# Substitutions in a minibinder directed at IAA acetyltransferase

The binder covered a surface of IAA acetyltransferase from Pseudomonadota made up of a short helix, a nearby strand and the loops around them. This surface presented hydrophobic side chains, charged groups and exposed backbone to a 93-residue minibinder.

Target sequence: MPNVTIARESPLQDAVVQLIEELDRYLGDLYPAESNHLLDLQTLAKPDIRFLVARRSGTVVGCGAIAIDTEGGYGEVKRMFVQPTARGGQIGRRLLERIEDEARAAGLSALLLETGVYQATRIALYRKQGFADRGPFGPYGPDPLSLFMEKPL

Starting binder sequence: DDFDDDFDDDDPEFQEAVRKMADFYAEMYRKARNNRDSISSDDLIKEFDERMQEVFDKAADALGGGDPELRQELLDLYEAYRDQFLLFLKQRQ

Co-folded model of the target and the binder:
Amino acid sequence: MPNVTIARESPLQDAVVQLIEELDRYLGDLYPAESNHLLDLQTLAKPDIRFLVARRSGTVVGCGAIAIDTEGGYGEVKRMFVQPTARGGQIGRRLLERIEDEARAAGLSALLLETGVYQATRIALYRKQGFADRGPFGPYGPDPLSLFMEKPL
Amino acid sequence: DDFDDDFDDDDPEFQEAVRKMADFYAEMYRKARNNRDSISSDDLIKEFDERMQEVFDKAADALGGGDPELRQELLDLYEAYRDQFLLFLKQRQ
């Protein structure tokens, strides 16, 4: 039985910073800088970001975030990552389910996201969880290396 | 459970299949963007469907045809690319 917990936590923890740096390095190897839409730690700590940490037996193994756009009435899914050694326990699905719970609790009408074209497993997860394709939103423009998705709540 | 590996699959044949399909999608996207007035959306959709089916068939063959979960992920990817491509074609007009 996996001993995994998912909770709102500050991103300003050494283990979380290392996790985000691993994610950023991974994305930087796959996509050119103009196609990467990275959020820095200072932005992740702002009040309109709800940052989630996945822990297995106390060890940080994954993260995800929702950036709340009050005017648009939506939450943007950001910073989804599960360490390779912790995959296979449906931690990504559980992070996304918790993000949906946070969005509903905040009264939002939809979740929106951008993901890269090479992220096959993530795209499959999002579609299974009810996300559908849409065009760019917010500050995003069209990009051949980006897919945009939304889920009504 | 369908996805024991939630964010990446380490299968190198699967990763190569994804790369080939993604590269083809990006090629067709750029073609549509660069030819918005010179190639009709109907012709681009026909080319996408014909050529992406070939890319998918080769990718699925490379997987050996024996892993239905990975094959389903490639199908989901194909559908996501096609949906996004159609949305882009509507928006470029």

The binder approached with its first and third helices and an acidic N-terminal loop. All structures and outcomes described here were predicted by computation, and none was measured. Each round modified the best design so far, called the working design, and was compared with it. Substitutions always refer to the binder.

## Round 1: Phe14→Pro and Arg33→Val

Phe14→Pro and Arg33→Val, both in helix 1, sharply lowered computed binding. Phe14 had rested against target Ala120 and Arg33 had grazed target Pro144, whereas neither replacement kept a stable contact. Proline removes the aromatic ring and can distort a helix, a plausible cause, although the two effects were not separated. The starting sequence remained the working design.

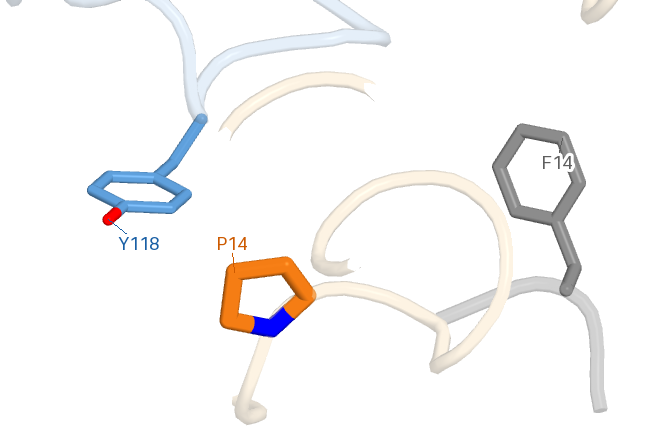
Phe14→Pro near target Tyr118, with the old binder laid onto the new pose, the old side chain in gray, the new one in orange and target residues in blue. Each close-up shows one of several predicted models, with close polar atoms joined by dashes; the text goes by what most predictions agree on, which may be fewer bonds.

## Round 2: Phe3→Trp

Phe3→Trp, in the N-terminal loop, left computed binding essentially unchanged. Phenylalanine had only brushed target Gln90, while the larger indole lay against target Arg93, Leu125, Lys128 and Gln129. These extra contacts brought no evident benefit, perhaps because the loop was mobile, and the substitution was not kept.

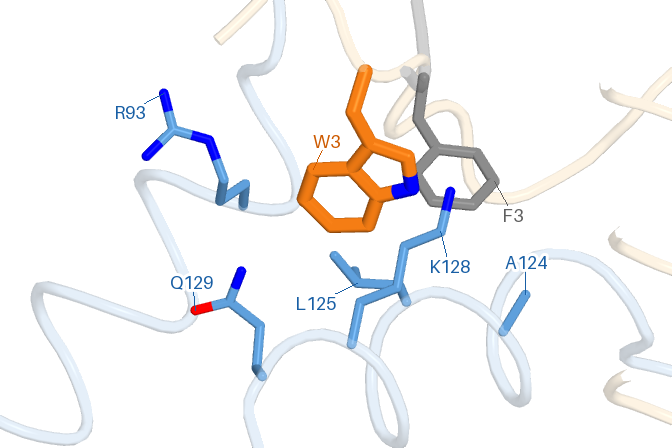
Phe3→Trp with target Arg93, Ala124, Leu125, Lys128 and Gln129.

## Round 3: Asp23→Val and Asp76→Tyr

Computed binding went down with Asp23→Val in helix 1 and Asp76→Tyr in helix 3. Valine could not reproduce the hydrogen bond from Asp23 to target Tyr118. Tyr76 packed against target Ala124, Arg127 and Lys128, which aspartate had scarcely reached, but it removed a negative charge near two basic residues. Either change could have been responsible, and both were dropped.

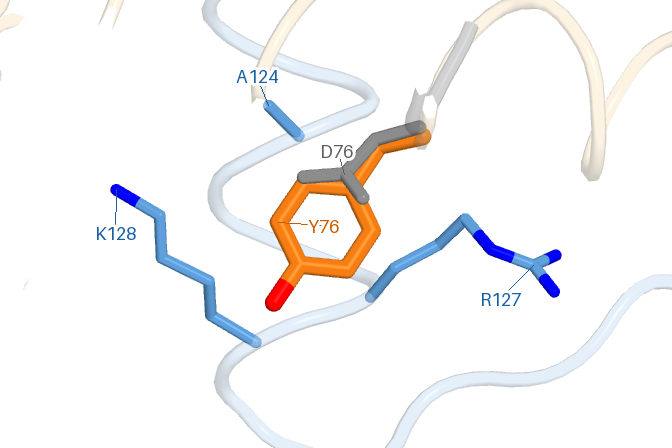
Asp76→Tyr with target Ala124, Arg127 and Lys128.

## Round 4: Asp1→Glu and Asp6→Thr

The loop substitutions Asp1→Glu and Asp6→Thr made little difference to computed binding. Position 1 stayed peripheral. Asp6 had hydrogen-bonded to the backbone of target Gln90, Ile91 and Gly92, whereas Thr6 lay against target Met80, Phe81 and Arg122 and bonded to the Val82 backbone. Binder Asp4 took over the bonds to Gln90 and Ile91, suggesting that neighboring aspartates could stand in for one another. Neither substitution was retained.

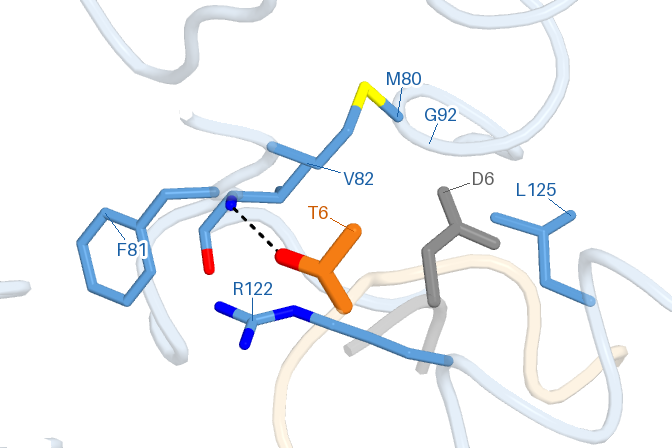
Asp6→Thr with target Met80, Phe81, Val82, Gly92, Arg122 and Leu125, the old binder laid onto the new pose.

## Round 5: Asp83→Asn

Asp83→Asn, in helix 3, raised computed binding. Aspartate had formed a salt bridge with target Arg127 but also sat close to the negatively charged target Asp133. The neutral, similarly sized amide gave up the salt bridge and hydrogen-bonded to Asp133. Turning a repulsion into a hydrogen bond apparently outweighed that loss, and this variant became the working design.

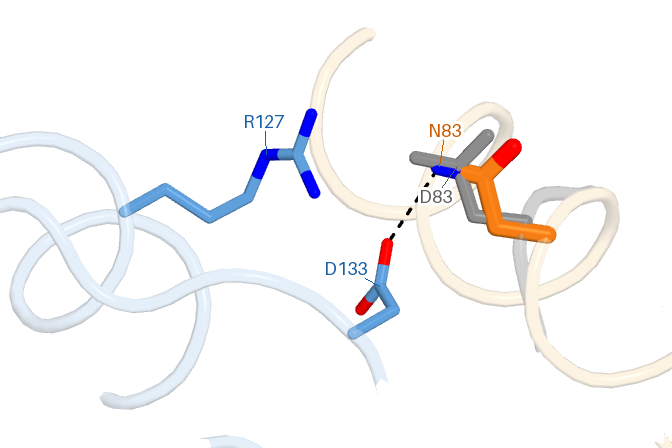
Asp83→Asn with target Arg127 and Asp133.

## Round 6: Tyr81→Phe

With Tyr81→Phe in helix 3, computed binding held steady. Removing the hydroxyl eliminated a hydrogen bond to the backbone of target Val117, but the ring still packed against Val117 and Leu147. The ring therefore seemed to matter more than the hydroxyl. Tyrosine stayed in the working design.

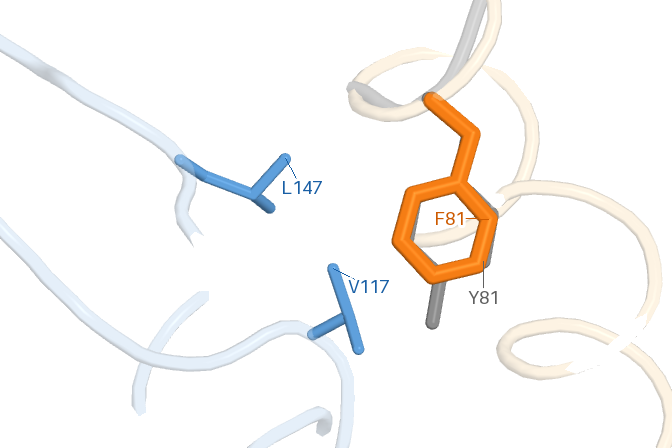
Tyr81→Phe with target Val117 and Leu147.

## Round 7: Asp4→Glu and Leu87→Ile

Asp4→Glu in the loop and Leu87→Ile in helix 3 had no appreciable effect on computed binding. Asp4 had contacted target Gln90 and formed a salt bridge with Arg93, while glutamate only skimmed target Gly88 and Lys128. Isoleucine preserved the packing against target Asp133 and Arg134. The salt bridge appeared dispensable, and the pair was set aside.

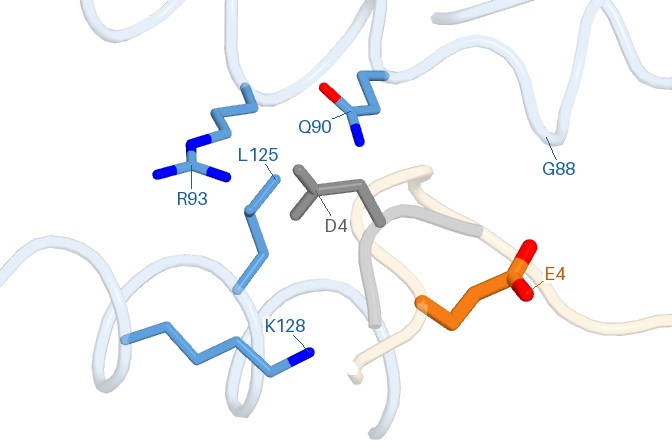
Asp4→Glu with target Gly88, Gln90, Arg93, Leu125 and Lys128.

## Round 8: Ala22→Gly and Ala26→Ser

Computed binding stayed level after Ala22→Gly and Ala26→Ser in helix 1. Without its methyl group, position 22 lost most of its contact with target Val117 and Tyr118. Serine hydrogen-bonded to the backbone of target Pro144, which Ala26 had only just reached. The loss and gain may have cancelled, or both may have been minor. Both alanines were kept.

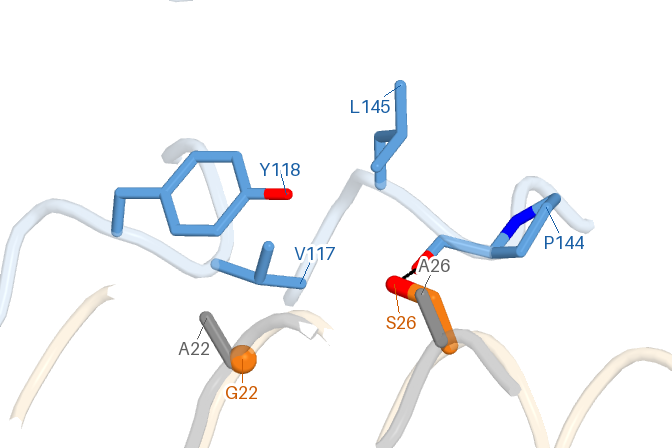
Ala22→Gly and Ala26→Ser with target Val117, Tyr118, Pro144 and Leu145.

## Round 9: Glu73→Gln and Ala80→Leu

Glu73→Gln and Ala80→Leu in helix 3 brought a steep fall in computed binding. Gln73 lost the glutamate's hydrogen bond to target Thr121. Leu80 pressed against target Asp133, Leu147 and Met149, where alanine had made only light contact. Meanwhile, binder Leu77 left target Ala120, and binder Glu79 lost its salt bridge to target Arg127. The bulkier leucine may have displaced the helix, though it was not tested alone. The pair was discarded.

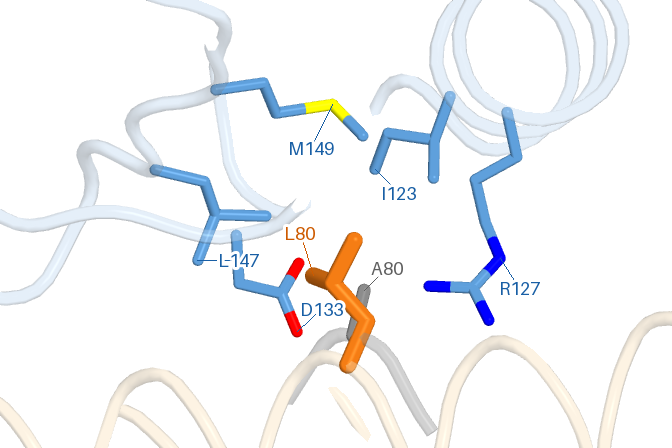
Ala80→Leu with target Ile123, Arg127, Asp133, Leu147 and Met149.

## Round 10: Leu87→Ile

On its own, Leu87→Ile produced no real shift in computed binding. Both isomers packed against target Asp133 and Arg134, so this helix 3 site seemed indifferent to where the side chain branched. Leucine was retained.

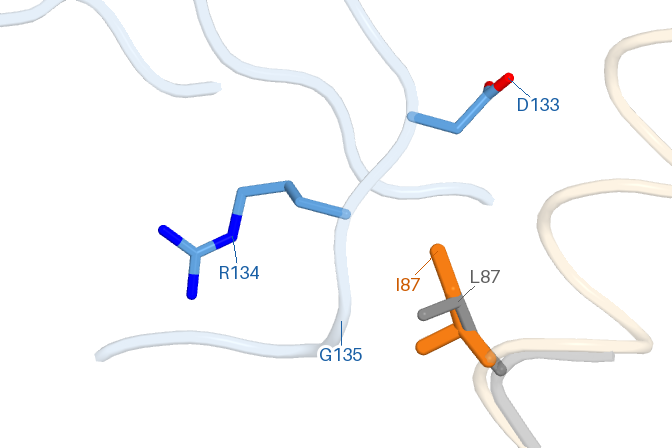
Leu87→Ile with target Asp133, Arg134 and Gly135.

## Round 11: Asp6→Gln and Gln84→Glu

Asp6→Gln in the loop and Gln84→Glu in helix 3 reduced computed binding. Gln6 made none of the aspartate's backbone hydrogen bonds around target Gln90, and neighboring binder Phe7 lost part of its packing. Glu84 kept the bonds to the backbone of target Arg134 and Phe148 but placed a negative charge beside Asp133. This recreated the kind of repulsion removed in round 5, although the loop could also have contributed. Neither substitution was carried forward.

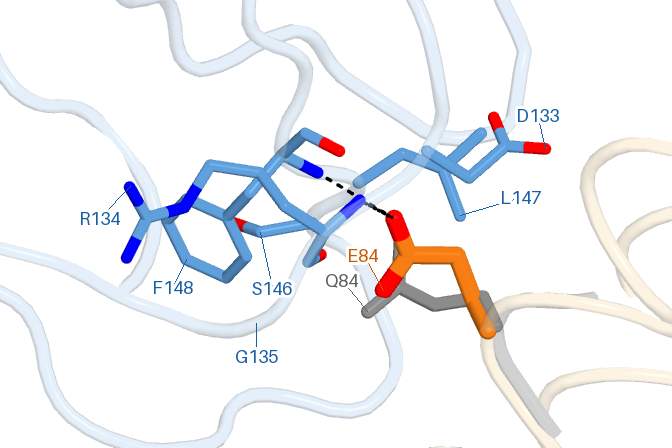
Gln84→Glu with target Asp133, Arg134, Gly135, Ser146, Leu147 and Phe148.

## Round 12: Phe3→Trp and Phe7→Leu

Computed binding was about the same with the loop substitutions Phe3→Trp and Phe7→Leu. Position 3 moved from target Lys128 to Gln90, a different placement from that in round 2. Leu7 kept most of the phenylalanine's contacts, including target Met80, Phe81 and Val82, suggesting that an aromatic ring was unnecessary there. The working design was unchanged.

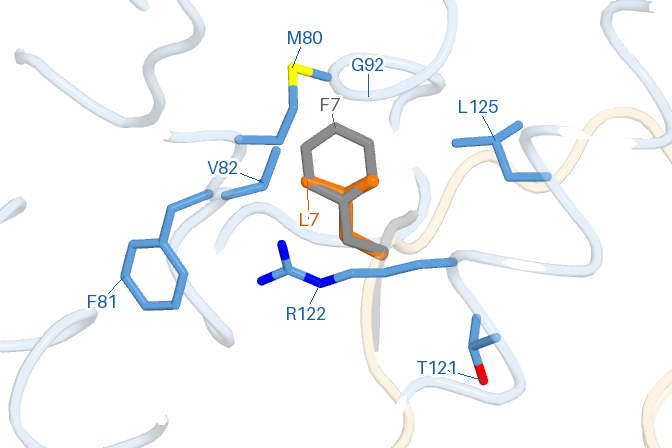
Phe7→Leu with target Met80, Phe81, Val82, Gly92, Thr121, Arg122 and Leu125.

## Round 13: Glu73→Val and Ala80→Ser

Computed binding went up with Glu73→Val and Ala80→Ser in helix 3. Valine gave up the hydrogen bond to target Thr121 and settled against Ala120 and Ala124, a nonpolar patch suited to a compact hydrophobic group. Serine, only a hydroxyl larger than alanine, hydrogen-bonded to both target Arg127 and Asp133. Binder Gln84 also gained a bond to Asp133.

The credit could not be divided, but the result suggested that losing the Thr121 bond was not the main problem in round 9. Both substitutions joined Asn83 in the working design.

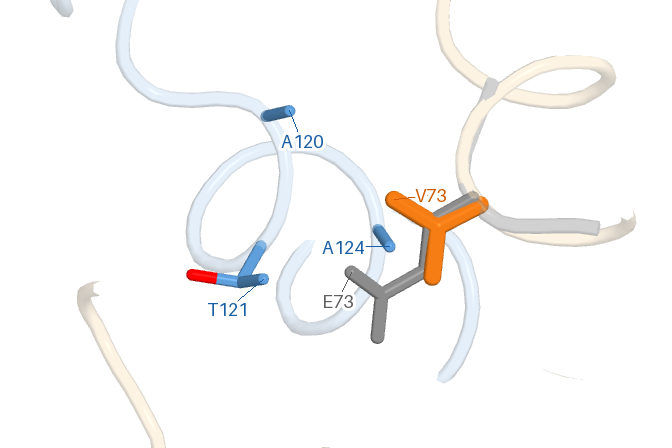
Glu73→Val with target Ala120, Thr121 and Ala124.

## Round 14: Gln72→Glu

Gln72→Glu in helix 3 left computed binding where it was. Neither side chain made lasting contact with the target. Binder Asp76 gained a salt bridge to target Arg127 without evident benefit, and the substitution was not adopted.

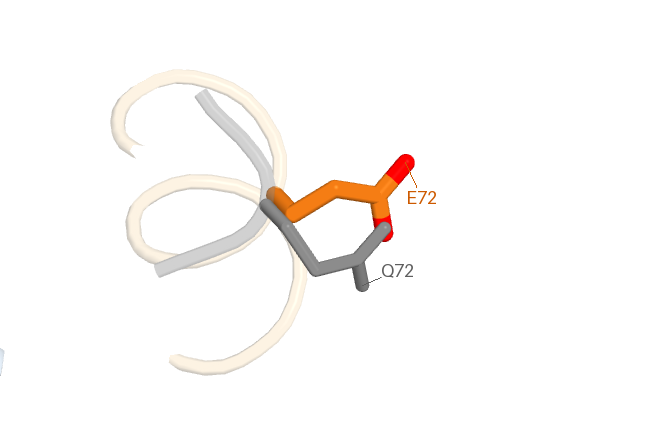
Gln72→Glu, with no target residue close enough to be drawn.

## Round 15: Ala26→Trp

Ala26→Trp in helix 1 caused a large drop in computed binding. Tryptophan packed against target Pro144 and Leu145, which alanine had only grazed. However, binder Ala22, Asp23 and Tyr25 lost their contacts with target Val117, Tyr118 and Leu147, respectively. Since serine had been tolerated here, the bulky indole probably wedged the helix away from the surface. Alanine was kept.

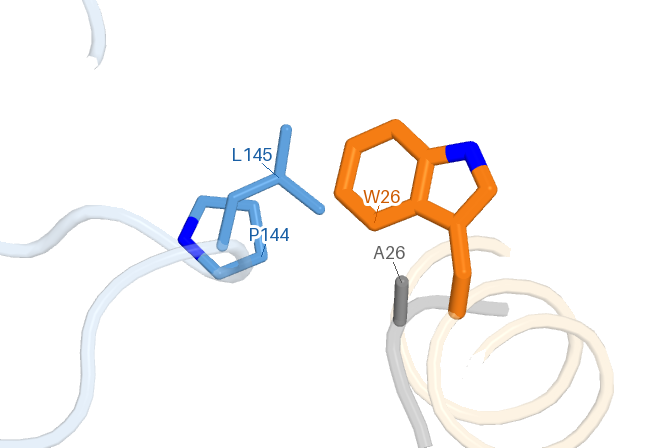
Ala26→Trp with target Pro144 and Leu145.

## Round 16: Asp8→Glu and Leu77→Glu

Computed binding fell markedly with Asp8→Glu in the loop and Leu77→Glu in helix 3. Glu8 reached target Tyr26, whereas Asp8 had lacked a stable contact. Glu77 still lay against target Ala120 and bonded to its backbone, but binder Gln84 and Leu87 lost hold of target Asp133. Putting a charge in a hydrophobic packing position was the likelier cause, though it was not isolated. Both substitutions were rejected.

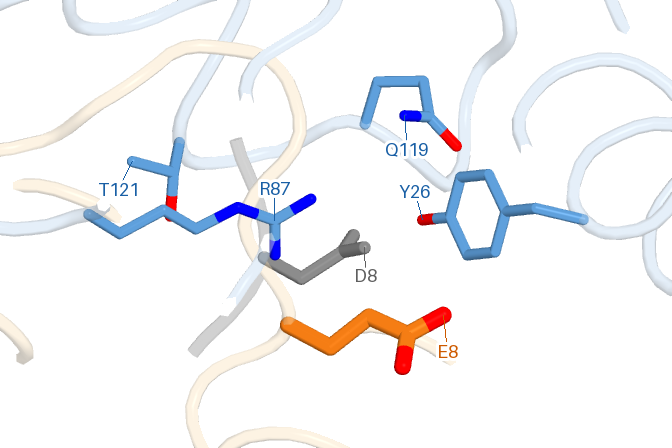
Asp8→Glu with target Tyr26, Arg87, Gln119 and Thr121.

## What the predictions favor

The best design came from round 13 and carried Glu73→Val, Ala80→Ser and Asp83→Asn. Its computed binding exceeded that of the starting design, and its interface was modelled with confidence.

Final binder sequence: DDFDDDFDDDDPEFQEAVRKMADFYAEMYRKARNNRDSISSDDLIKEFDERMQEVFDKAADALGGGDPELRQVLLDLYESYRNQFLLFLKQRQ

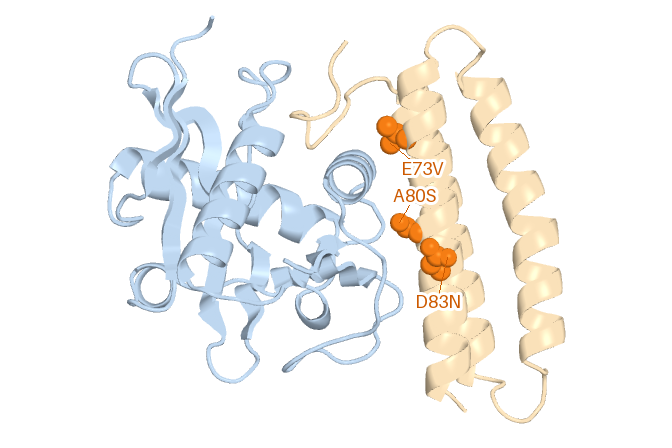
The final complex, with the target in pale blue, the binder in pale orange and side chains that differ from the start as orange spheres.

The predictions favored hydrophobic packing along target Val117, Tyr118, Ala120, Ala124 and Leu147, supplied by binder Val18, Ala22, Tyr25, Val73, Leu77 and Tyr81. In helix 1, Phe14 rested on target Thr121, Asp23 bonded to target Tyr118, and Tyr29 and Arg30 lay against target Pro144. Position 26 needed to stay small.

Around target Asp133, the models preferred neutral hydrogen-bond donors: a small serine at binder position 80 and amides at 83 and 84. Binder Glu79 supplied the negative partner for target Arg127. The N-terminal loop tolerated several substitutions and shifted its contacts readily, making it a less dependable anchor.

The predictions argued most directly against bulk at binder position 26 and an acid at 83. Paired substitutions also cautioned against proline at 14, bulk at 80, an acid at 77 or 84, and replacing both Asp23 and Asp76 with more hydrophobic residues.